# Shaping an antibody interface with an addiction module antidote protein

The target was an addiction module antidote protein from Alphaproteobacteria, possibly a single domain of it. The site modelled for the antibody Fv was mostly helical, with loop residues between the helices, and mixed charged side chains with small hydrophobic patches.

Target sequence: MSNKIELTTFDAVEAAKDPAVQIELLNMAWEDGNSEAITHALSVIAKARGMSATAEEAGITRPALYKALSEKGNPSLSSLLGIMRALGVKADFHLA

Starting Fv: VH: QVQLQESGAEVMKPGASVKISCKATGYFFKFKLIEWMKQRPGGGLEYIGEITFKKGIAYYNEKFKGKATFTADTSSNTAYMQLSSLTSEDSAVYYCARIKGYTKYWGQGTTLTVSS VL: DIELTQSPATLSVTPGDSVSLSCRASQSVYFEVHWYQQKSHEPPRLLIKYITKRDSGIPSRFSGSGSGTDFTLSINSVETEDFGMYFCGQDATDRDTFGGGTKLEIK

This is the structural model for those sequences.
């Protein structure tokens, strides 16, 4: 079996307690450019920091946060930025 | 310290509606979210739903859709839950709660008795 | 919905005993498990948040542990003021769910 088939969501959440891991996961997802990868990375970070606390800071209901970061979630840009602010992360851009 | 004060106990007839209030008192913190729970006698807690204070956006547990309606009044720092078409199954203690950071604060509870 | 199954339903103990209360989730709830104490005619009181963290003012005889789907509240040297109901709750999903409770009563 592949040793890298998957991080289970629980394993990823445990690892994401480390802020350096949080940033690496988000950067990898952003480089992939897939919205599903980005929402997944944010969901892992939010679960590592507490979903209820993240929702409160973002000013949305916890069900709304859960839906936005779900596998089929497609949050608006403003929702995404609000969630990122609540998690204390921001994007820096450079030319490729 | 922030405390949540709920409105007083209510005795209602079947078919009526009731509106329960939940007001923040004491040291003021900006509310963002209010949760509502139901507890029947001898029973566990049931989540009814939650509302964002600023935008008034509500989420309802499917079991309570059509039964409960949430509103919030930022000027009075008060959240409301209306229960409609009351039956004896609605007799319970109702709690509001708010989350601030990693702590949850509970109201004292509102006892609702629905009797014919 | 995530079911939280608490056991035992009742624990009868003598003050000074140490006890463990169990909460099992039907699926993983990550770190979003909380323990509440409820005495007669009072609202729930948050004891332990995020599996292991005592809320402010909670005595050190209360501790939480667990991971995945299995969670435990431990009370070291039960005091007479500790008798009452204990609930676990989760808020990891789109709606809160709570266990049925464990009644801690004097033997």
């Amino acid at each position: 079996m592949s040793n890298k088939i998957e991080l289970t969501t629980f394993d990823a959440v445990e690892a994401a307690k480390d802020p350096a891991v949080q940033i690496e996961l988000l950067n990898m997802a952003w480089e992939d450019g897939n919205s599903e990868a980005i929402t997944h990375a944010l969901s892992v970070i939010a679960k590592a920091r507490g979903m209820s606390a993240t929702a409160e800071e973002a000013g949305i209901t916890r069900p709304a946060l859960y839906k936005a970061l779900s596998e089929k979630g497609n949050p608006s840009l403003s929702s995404l930025l609000g969630i990122m602010r609540a998690l204390g992360v921001k994007a820096d851009f450079h030319l490729a | 310290q922030v405390q949540l004060q709920e409105s007083g106990a209510e005795v209602m007839k079947p078919g009526a509606s009731v509106k329960i209030s939940c007001k923040a008192t004491g040291y003021f913190f900006k509310f963002k979210l209010i949760e509502w729970m139901k507890q029947r006698p001898g029973g566990g807690l049931e989540y009814i739903g939650e509302i964002t204070f600023k935008k008034g956006i509500a989420y309802y547990n499917e079991k309570f859709k059509g039964k409960a309606t949430f509103t919030a009044d930022t000027s009075s720092n008060t959240a409301y839950m209306q229960l409609s078409s009351l039956t004896s199954e609605d007799s319970a203690v109702y709690y509001c709660a708010r989350i601030k950071g990693y702590t949850k604060y509970w109201g004292q509870g509102t006892t609702l008795t629905v009797s014919s | 919905d995530i079911e939280l199954t608490q056991s035992p339903a009742t624990l009868s103990v003598t003050p000074g005993d140490s006890v463990s209360l169990s909460c099992r989730a039907s699926q993983s709830v990550y770190f979003e498990v909380h323990w509440y104490q409820q005495k007669s005619h009072e609202p729930p009181r948050l004891l332990i948040k995020y599996i292991t963290k005592r809320d402010s003012g909670i005595p050190s005889r209360f501790s939480g542990s667990g991971s995945g789907t299995d969670f435990t509240l431990s009370i070291n040297s039960v005091e007479t003021e500790d008798f009452g109901m204990y609930f676990c709750g989760q808020d990891a999903t789109d709606r809160d769910t709570f266990g049925g409770g464990t009644k801690l009563e004097i033997k």

Numbering is sequential along each chain shown. The prefixes H: and L: mark the antibody's heavy and light chains, and target residues have no prefix. The site included a helical face from Thr9 to Lys17 and a longer stretch from Ala46 to Tyr66.

All structures and effects on binding were computed, and none was tested by experiment. Each round mutated the best design so far, called the reference, and was compared with it.

## The CDR1 and CDR2 loops and their partners

Round 1 combined H:Leu33Tyr/L:Phe31Arg. H:Leu33 had rested against Glu56, Ile60 and Thr61, and L:Phe31 against Val13 and Lys17. The modelled interaction became weaker, and the starting design stayed the reference. The variant could not be placed reliably on the target. Tyrosine may have crowded the leucine's space, or arginine may have covered Val13 poorly.

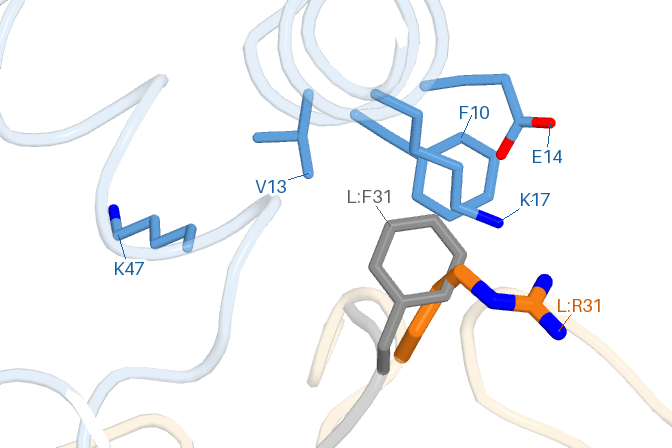
L:Phe31Arg laid onto the earlier pose near Val13, Glu14 and Lys17, with the old side chain gray, the new one orange and target residues blue. In every panel, a dashed line is a polar contact in that particular model; some don't hold up in repeat predictions, and the text doesn't count them.

Round 2 tried L:Phe31Asn/L:Arg95Asp, replacing the same ring on Val13 and Lys17 along with a light CDR3 arginine that only grazed Arg62. The result was a weaker modelled interaction, with no dependable binding geometry. Asparagine, like arginine, lacks phenylalanine's broad nonpolar face, so lost packing was a plausible cause, although neither round changed that position alone.

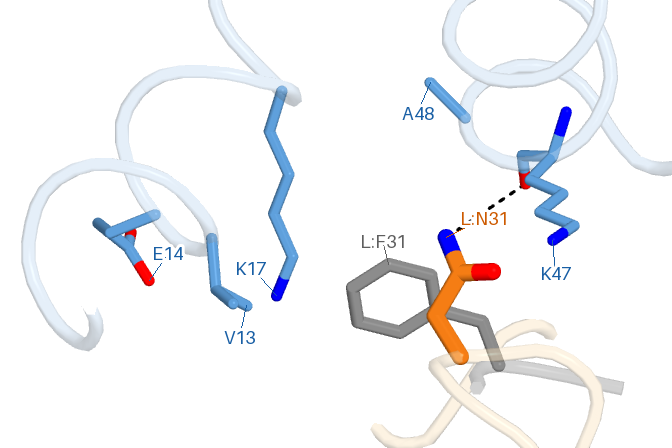
L:Phe31Asn beside the target's Val13, Glu14, Lys17 and Lys47.

In round 3, H:Leu33Arg/L:Arg95Leu changed the leucine lying on Glu56, Ile60 and Thr61 and the arginine at the edge of Arg62. The modelled interaction weakened, and the new contacts were uncertain. An arginine at H:33 could in principle pair with Glu56, but, like tyrosine, it may have fitted poorly where a compact hydrophobic side chain had been.

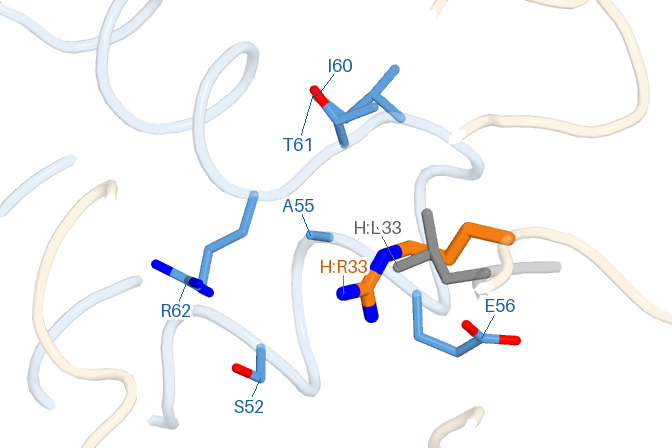
H:Leu33Arg with Glu56, Ile60 and Thr61 of the target.

Round 4 introduced H:Glu50Trp/L:Tyr50Thr. H:Glu50 had touched Thr61 and Pro63, hydrogen-bonded to the backbone of Arg62 and formed a salt bridge with its side chain. L:Tyr50 had merely brushed Gly50 and Ala53. This pair weakened the modelled interaction and left no trustworthy pose. The glutamate seemed the likelier loss, since bulky, neutral tryptophan cannot reproduce a carboxylate's bonds.

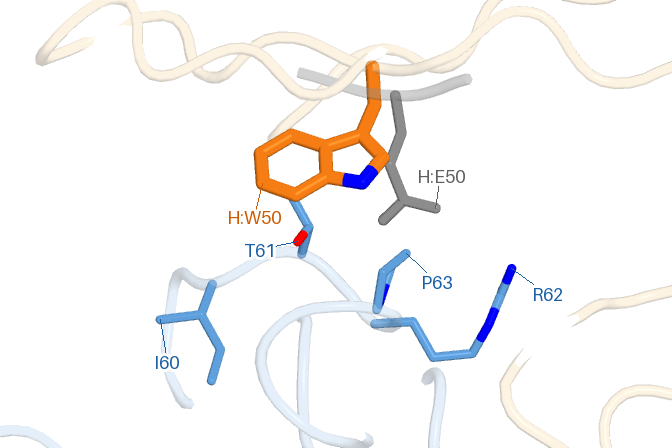
H:Glu50Trp superimposed on the earlier pose, next to Thr61, Arg62 and Pro63.

Round 5, L:Tyr50Gln/L:Ala92Val, altered two residues with marginal contacts: the tyrosine near Gly50 and Ala53, and the alanine near Met51 and Tyr66. The modelled interaction stayed about the same, and the reference was kept. L:Gln50 skimmed Arg49, and L:Val92 skimmed Met51. Elsewhere, H:Glu50 gained packing against Arg62 and H:Arg98 a salt bridge to Glu56, while L:Glu32 lost its packing on Met51, and L:Asp91 and L:Thr93 their backbone hydrogen bonds to Arg62. Gains and losses may have cancelled.

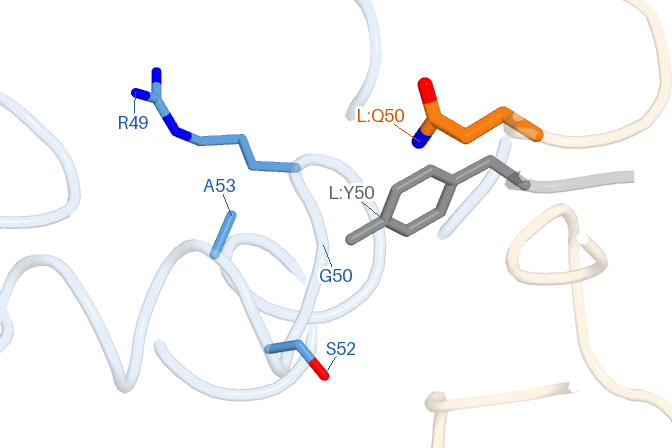
L:Tyr50Gln near Arg49, Gly50, Ser52 and Ala53.

## The CDR3 loops and the surroundings of Arg62

Round 6 made the single mutation L:Asp96Phe, at a residue that had formed a salt bridge with Arg62. The modelled interaction grew weaker. No reliable pose emerged, but the effect belonged to this mutation alone. Phenylalanine cannot balance arginine's positive charge, suggesting that a small acidic side chain mattered here.

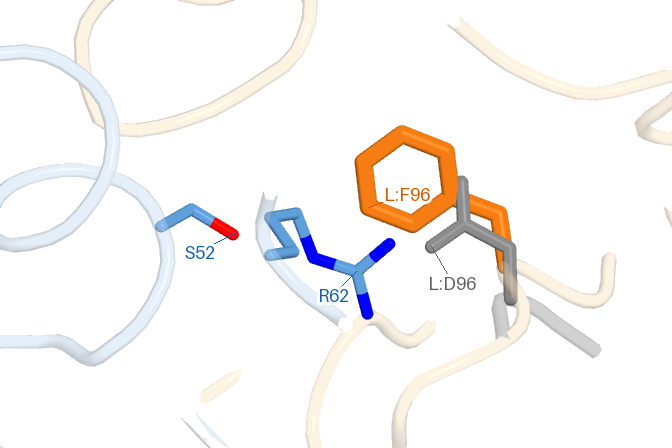
L:Asp96Phe with the target's Ser52 and Arg62.

In round 7, L:Asp94Glu lengthened an acidic side chain that had leaned on Pro63. The modelled interaction was essentially unchanged, so the mutation was not adopted. With its extra methylene, glutamate reached Tyr66 as well as Pro63, and H:Leu33 picked up Ala55. However, H:Glu35 lost its salt bridge to Arg62, perhaps offsetting the added packing.

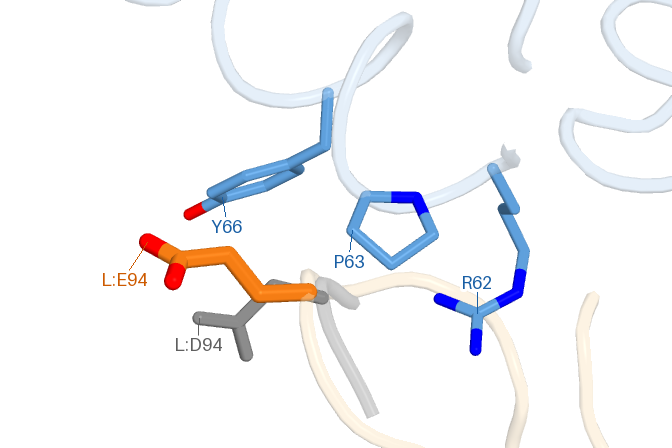
L:Asp94Glu alongside Arg62, Pro63 and Tyr66.

Round 8 exchanged aromatic residues through H:Tyr102Trp/L:Tyr30Phe. H:Tyr102 had hydrogen-bonded to the Arg49 backbone and lain against Ala53, while L:Tyr30 had covered Thr9, Phe10 and Lys47. A weaker modelled interaction followed, without a well-defined complex. Both mutations removed a hydroxyl, and tryptophan also added bulk. Loss of the bond to Arg49 was one possible explanation, since keeping an aromatic ring does not preserve everything a tyrosine does.

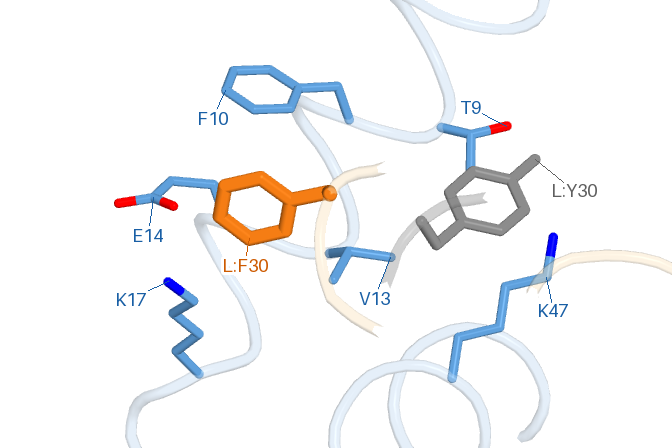
L:Tyr30Phe near Thr9, Phe10, Val13 and Lys47.

Round 9 paired H:Glu50Tyr/H:Gly101Ala. The glutamate had engaged Thr61, Arg62 and Pro63, and the glycine had sat just within reach of Ala53 and Glu56. The modelled interaction came out weaker, and the variant's placement was unresolved. As in round 4, a large ring had replaced an acidic partner of Arg62, though alanine might also have restricted the heavy CDR3 backbone.

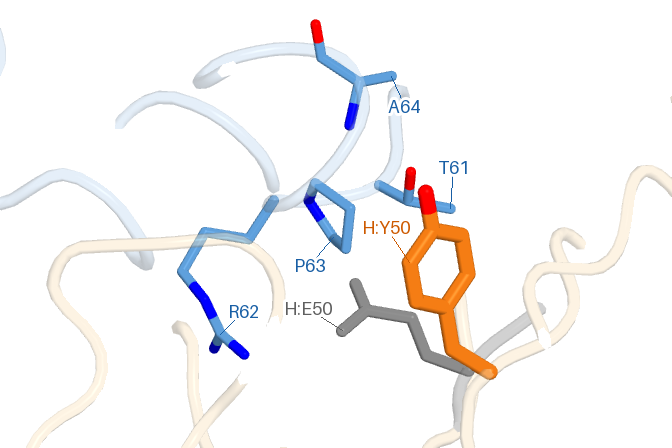
H:Glu50Tyr overlaid on the earlier pose, with Thr61, Arg62, Pro63 and Ala64.

Round 10 tested H:Thr52Arg/L:Asp94Glu, at residues that had contacted Ile60 and Pro63, respectively. Together they made the modelled interaction weaker, and no new contacts could be assigned with confidence. Because L:Asp94Glu alone had been neutral, suspicion fell on the arginine, a long, charged replacement for a small residue beside hydrophobic Ile60.

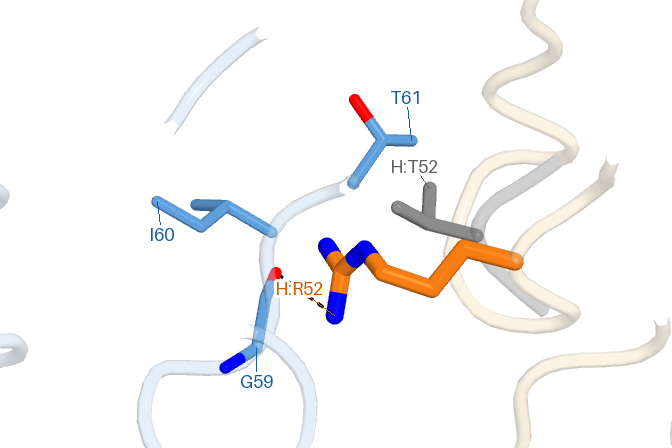
H:Thr52Arg beside Gly59, Ile60 and Thr61.

Round 11 brought together L:Ala92Val/L:Asp94Glu/L:Arg95Asp in light CDR3. The alanine had lightly touched Met51 and Tyr66, the aspartate had rested on Pro63, and the arginine had grazed Arg62. The modelled interaction became stronger, and this triple mutant became the reference.

L:Glu94 packed against Pro63 and Tyr66 and made a backbone hydrogen bond to Arg62. L:Val92 brushed Met51, Arg62 and Tyr66, L:Asp95 had only slight contact with Arg62, and the H:Glu35 salt bridge to Arg62 disappeared. A more negative loop may have suited that arginine. Each mutation had already appeared in a neutral or unfavorable variant, so the credit went to the combination.

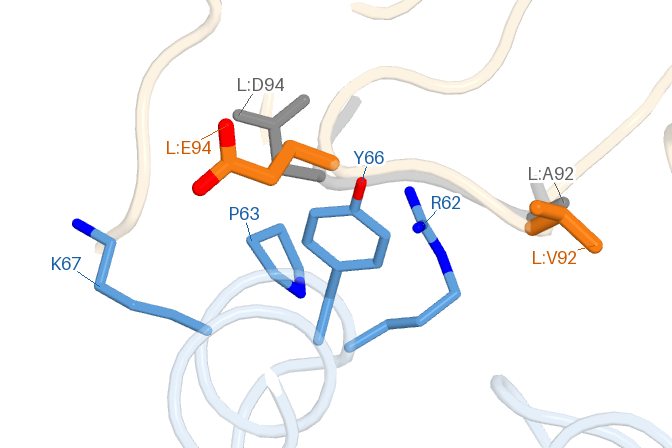
L:Asp94Glu and L:Ala92Val with Arg62, Pro63, Tyr66 and Lys67.

## Polar contacts from Met51 to Arg62

Round 12 applied H:Lys32Arg/L:Asp91Thr to the new reference. There, H:Lys32 had hydrogen-bonded to the Glu57 backbone. L:Asp91 had hydrogen-bonded to Ser52 and held Arg62 through packing and a backbone hydrogen bond. The modelled interaction became much weaker, with no credible pose to inspect. Threonine removed a negative charge near Arg62 and added a branch close to the backbone, either of which could have been disruptive, but the arginine at H:32 may also have contributed.

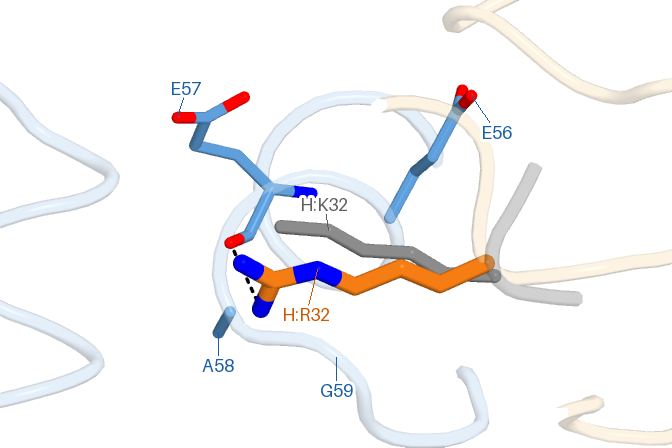
H:Lys32Arg near Glu56, Glu57, Ala58 and Gly59.

In round 13, H:Glu50Gly removed a side chain that, in this reference, had touched Thr61 and Pro63 and hydrogen-bonded to the Arg62 backbone, without the earlier salt bridge. The modelled interaction weakened sharply. The complex could not be modelled with confidence, but glycine presumably left a gap and an unsatisfied backbone group. Taken with the tryptophan and tyrosine variants, this suggested that both glutamate's size and its polar tip suited the position.

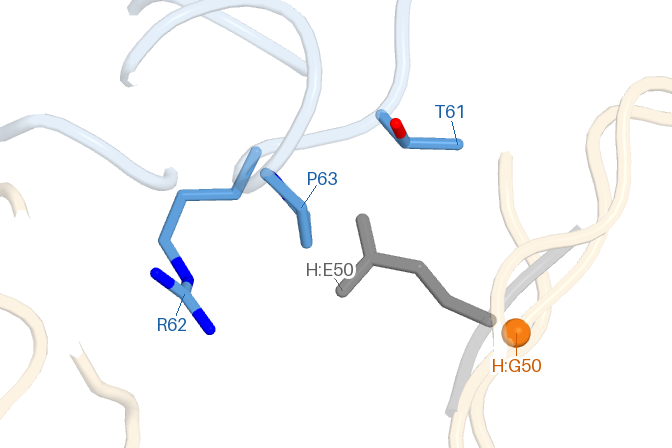
H:Glu50Gly placed on the earlier pose beside Thr61, Arg62 and Pro63.

Round 14 combined H:Ile99Lys/L:Tyr30Asp/L:Glu32Val. H:Ile99 had skimmed Ser52 and Glu56, and L:Tyr30 had lain against Val13 and Lys47. L:Glu32 had contacted Gly50 and Met51, hydrogen-bonding to the latter's backbone. The outcome was a far weaker modelled interaction and an uncertain arrangement. Lost aromatic packing, a lost hydrogen bond and a new positive charge were all candidate causes, and this round could not separate them.

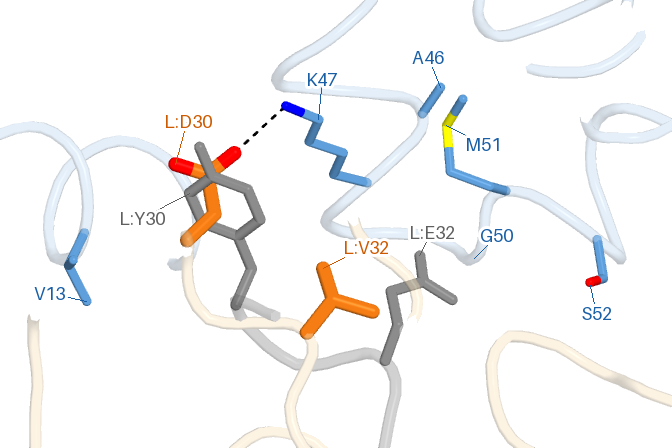
L:Glu32Val and L:Tyr30Asp with Val13, Lys47, Gly50 and Met51.

## The light CDR3 backbone and the heavy-chain rim

Round 15 made L:Thr93Gly, at a residue that had packed against Tyr66 and formed a backbone hydrogen bond to Arg62. The modelled interaction strengthened, and the glycine joined the reference. The backbone bond survived, H:Tyr59 gained contact with Thr61, and L:Glu94 lost its packing against Pro63. The contacts alone did not explain the gain; glycine's flexibility may have let the loop hold Arg62 with less strain.

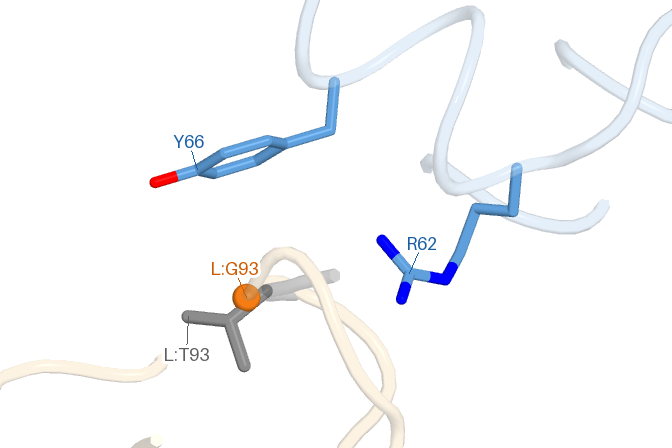
L:Thr93Gly next to Arg62 and Tyr66.

Round 16 introduced H:Phe31Tyr/H:Lys104Arg, in heavy CDR1 and CDR3, where neither residue had touched the target consistently. A stronger modelled interaction resulted, and both mutations were carried forward. H:Tyr31 still made no lasting contact, and H:Arg104 only just reached Ser52. An indirect effect on loop shape was possible, but the contacts offered no clear reason, and neither mutation was tested alone.

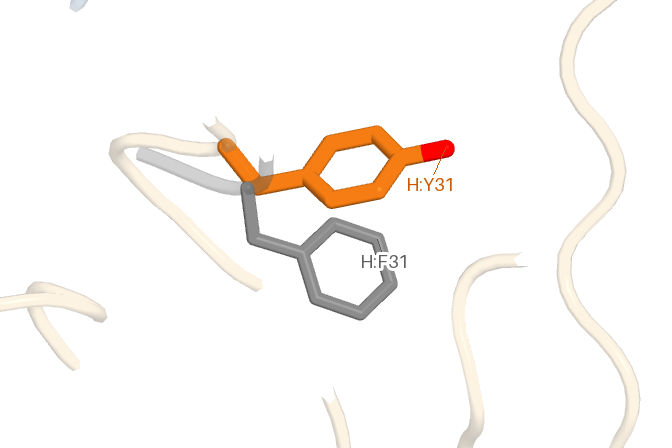
H:Phe31Tyr, with no target residue near enough to be drawn.

In round 17, H:Thr52Ile replaced the threonine resting on Ile60 with a larger, nonpolar side chain. The modelled interaction got weaker, and the reference stood. Isoleucine reached both Ile60 and Thr61, and H:Lys55 gained a hydrogen bond to the Gly59 backbone, but H:Lys32 lost its packing against Glu56. As perhaps with arginine in round 10, the extra bulk may have shifted the heavy chain at a cost that new contacts did not repay.

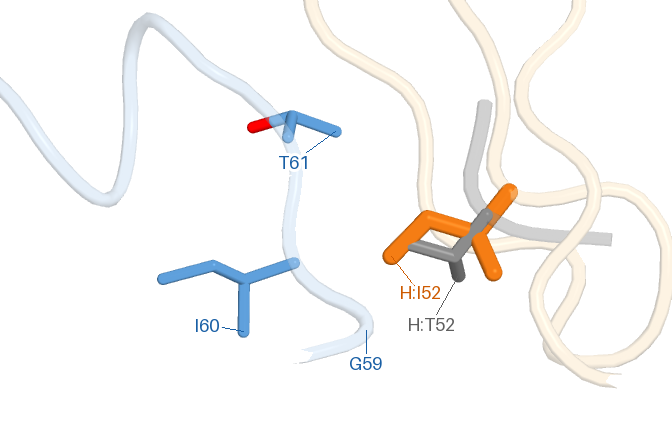
H:Thr52Ile with the target's Gly59, Ile60 and Thr61.

## The interface as a whole

The best design was the one from round 16, carrying H:Phe31Tyr/H:Lys104Arg and L:Ala92Val/L:Thr93Gly/L:Asp94Glu/L:Arg95Asp. Its modelled interaction was far stronger than that of the starting design, and its interface was predicted with moderate confidence.

Final Fv: VH: QVQLQESGAEVMKPGASVKISCKATGYFFKYKLIEWMKQRPGGGLEYIGEITFKKGIAYYNEKFKGKATFTADTSSNTAYMQLSSLTSEDSAVYYCARIKGYTRYWGQGTTLTVSS VL: DIELTQSPATLSVTPGDSVSLSCRASQSVYFEVHWYQQKSHEPPRLLIKYITKRDSGIPSRFSGSGSGTDFTLSINSVETEDFGMYFCGQDVGEDDTFGGGTKLEIK

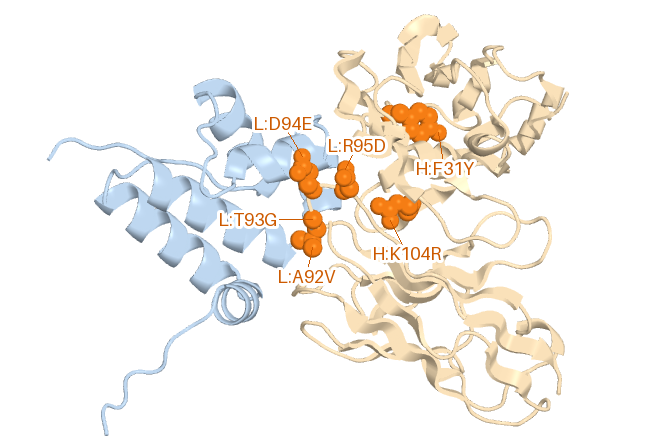
The whole final complex, with the target pale blue, the antibody pale orange and the side chains that differ from the start as orange spheres.

Above all, the predictions favored an acidic setting for the target's Arg62. L:Asp96 supplied a salt bridge, L:Asp91 through L:Glu94 offered backbone hydrogen bonds, and H:Glu50 bonded to the arginine's backbone while touching Thr61 and Pro63. Single mutations gave the clearest support to glutamate at H:50, aspartate at L:96 and glycine at L:93.

Around that center, they favored compact side chains against Ile60 (H:Leu33 and H:Thr52), aromatic rings on the Val13 helix (L:Tyr30 and L:Phe31), and hydrogen-bonding partners for the backbone from Arg49 to Ser52 (H:Tyr102 and L:Glu32). Most of these preferences were less certain because they came from combined mutations. The predictions argued against removing the acids at H:50, L:91 or L:96, enlarging the residues beside Ile60, and trading the light CDR1 rings for charged or small polar side chains.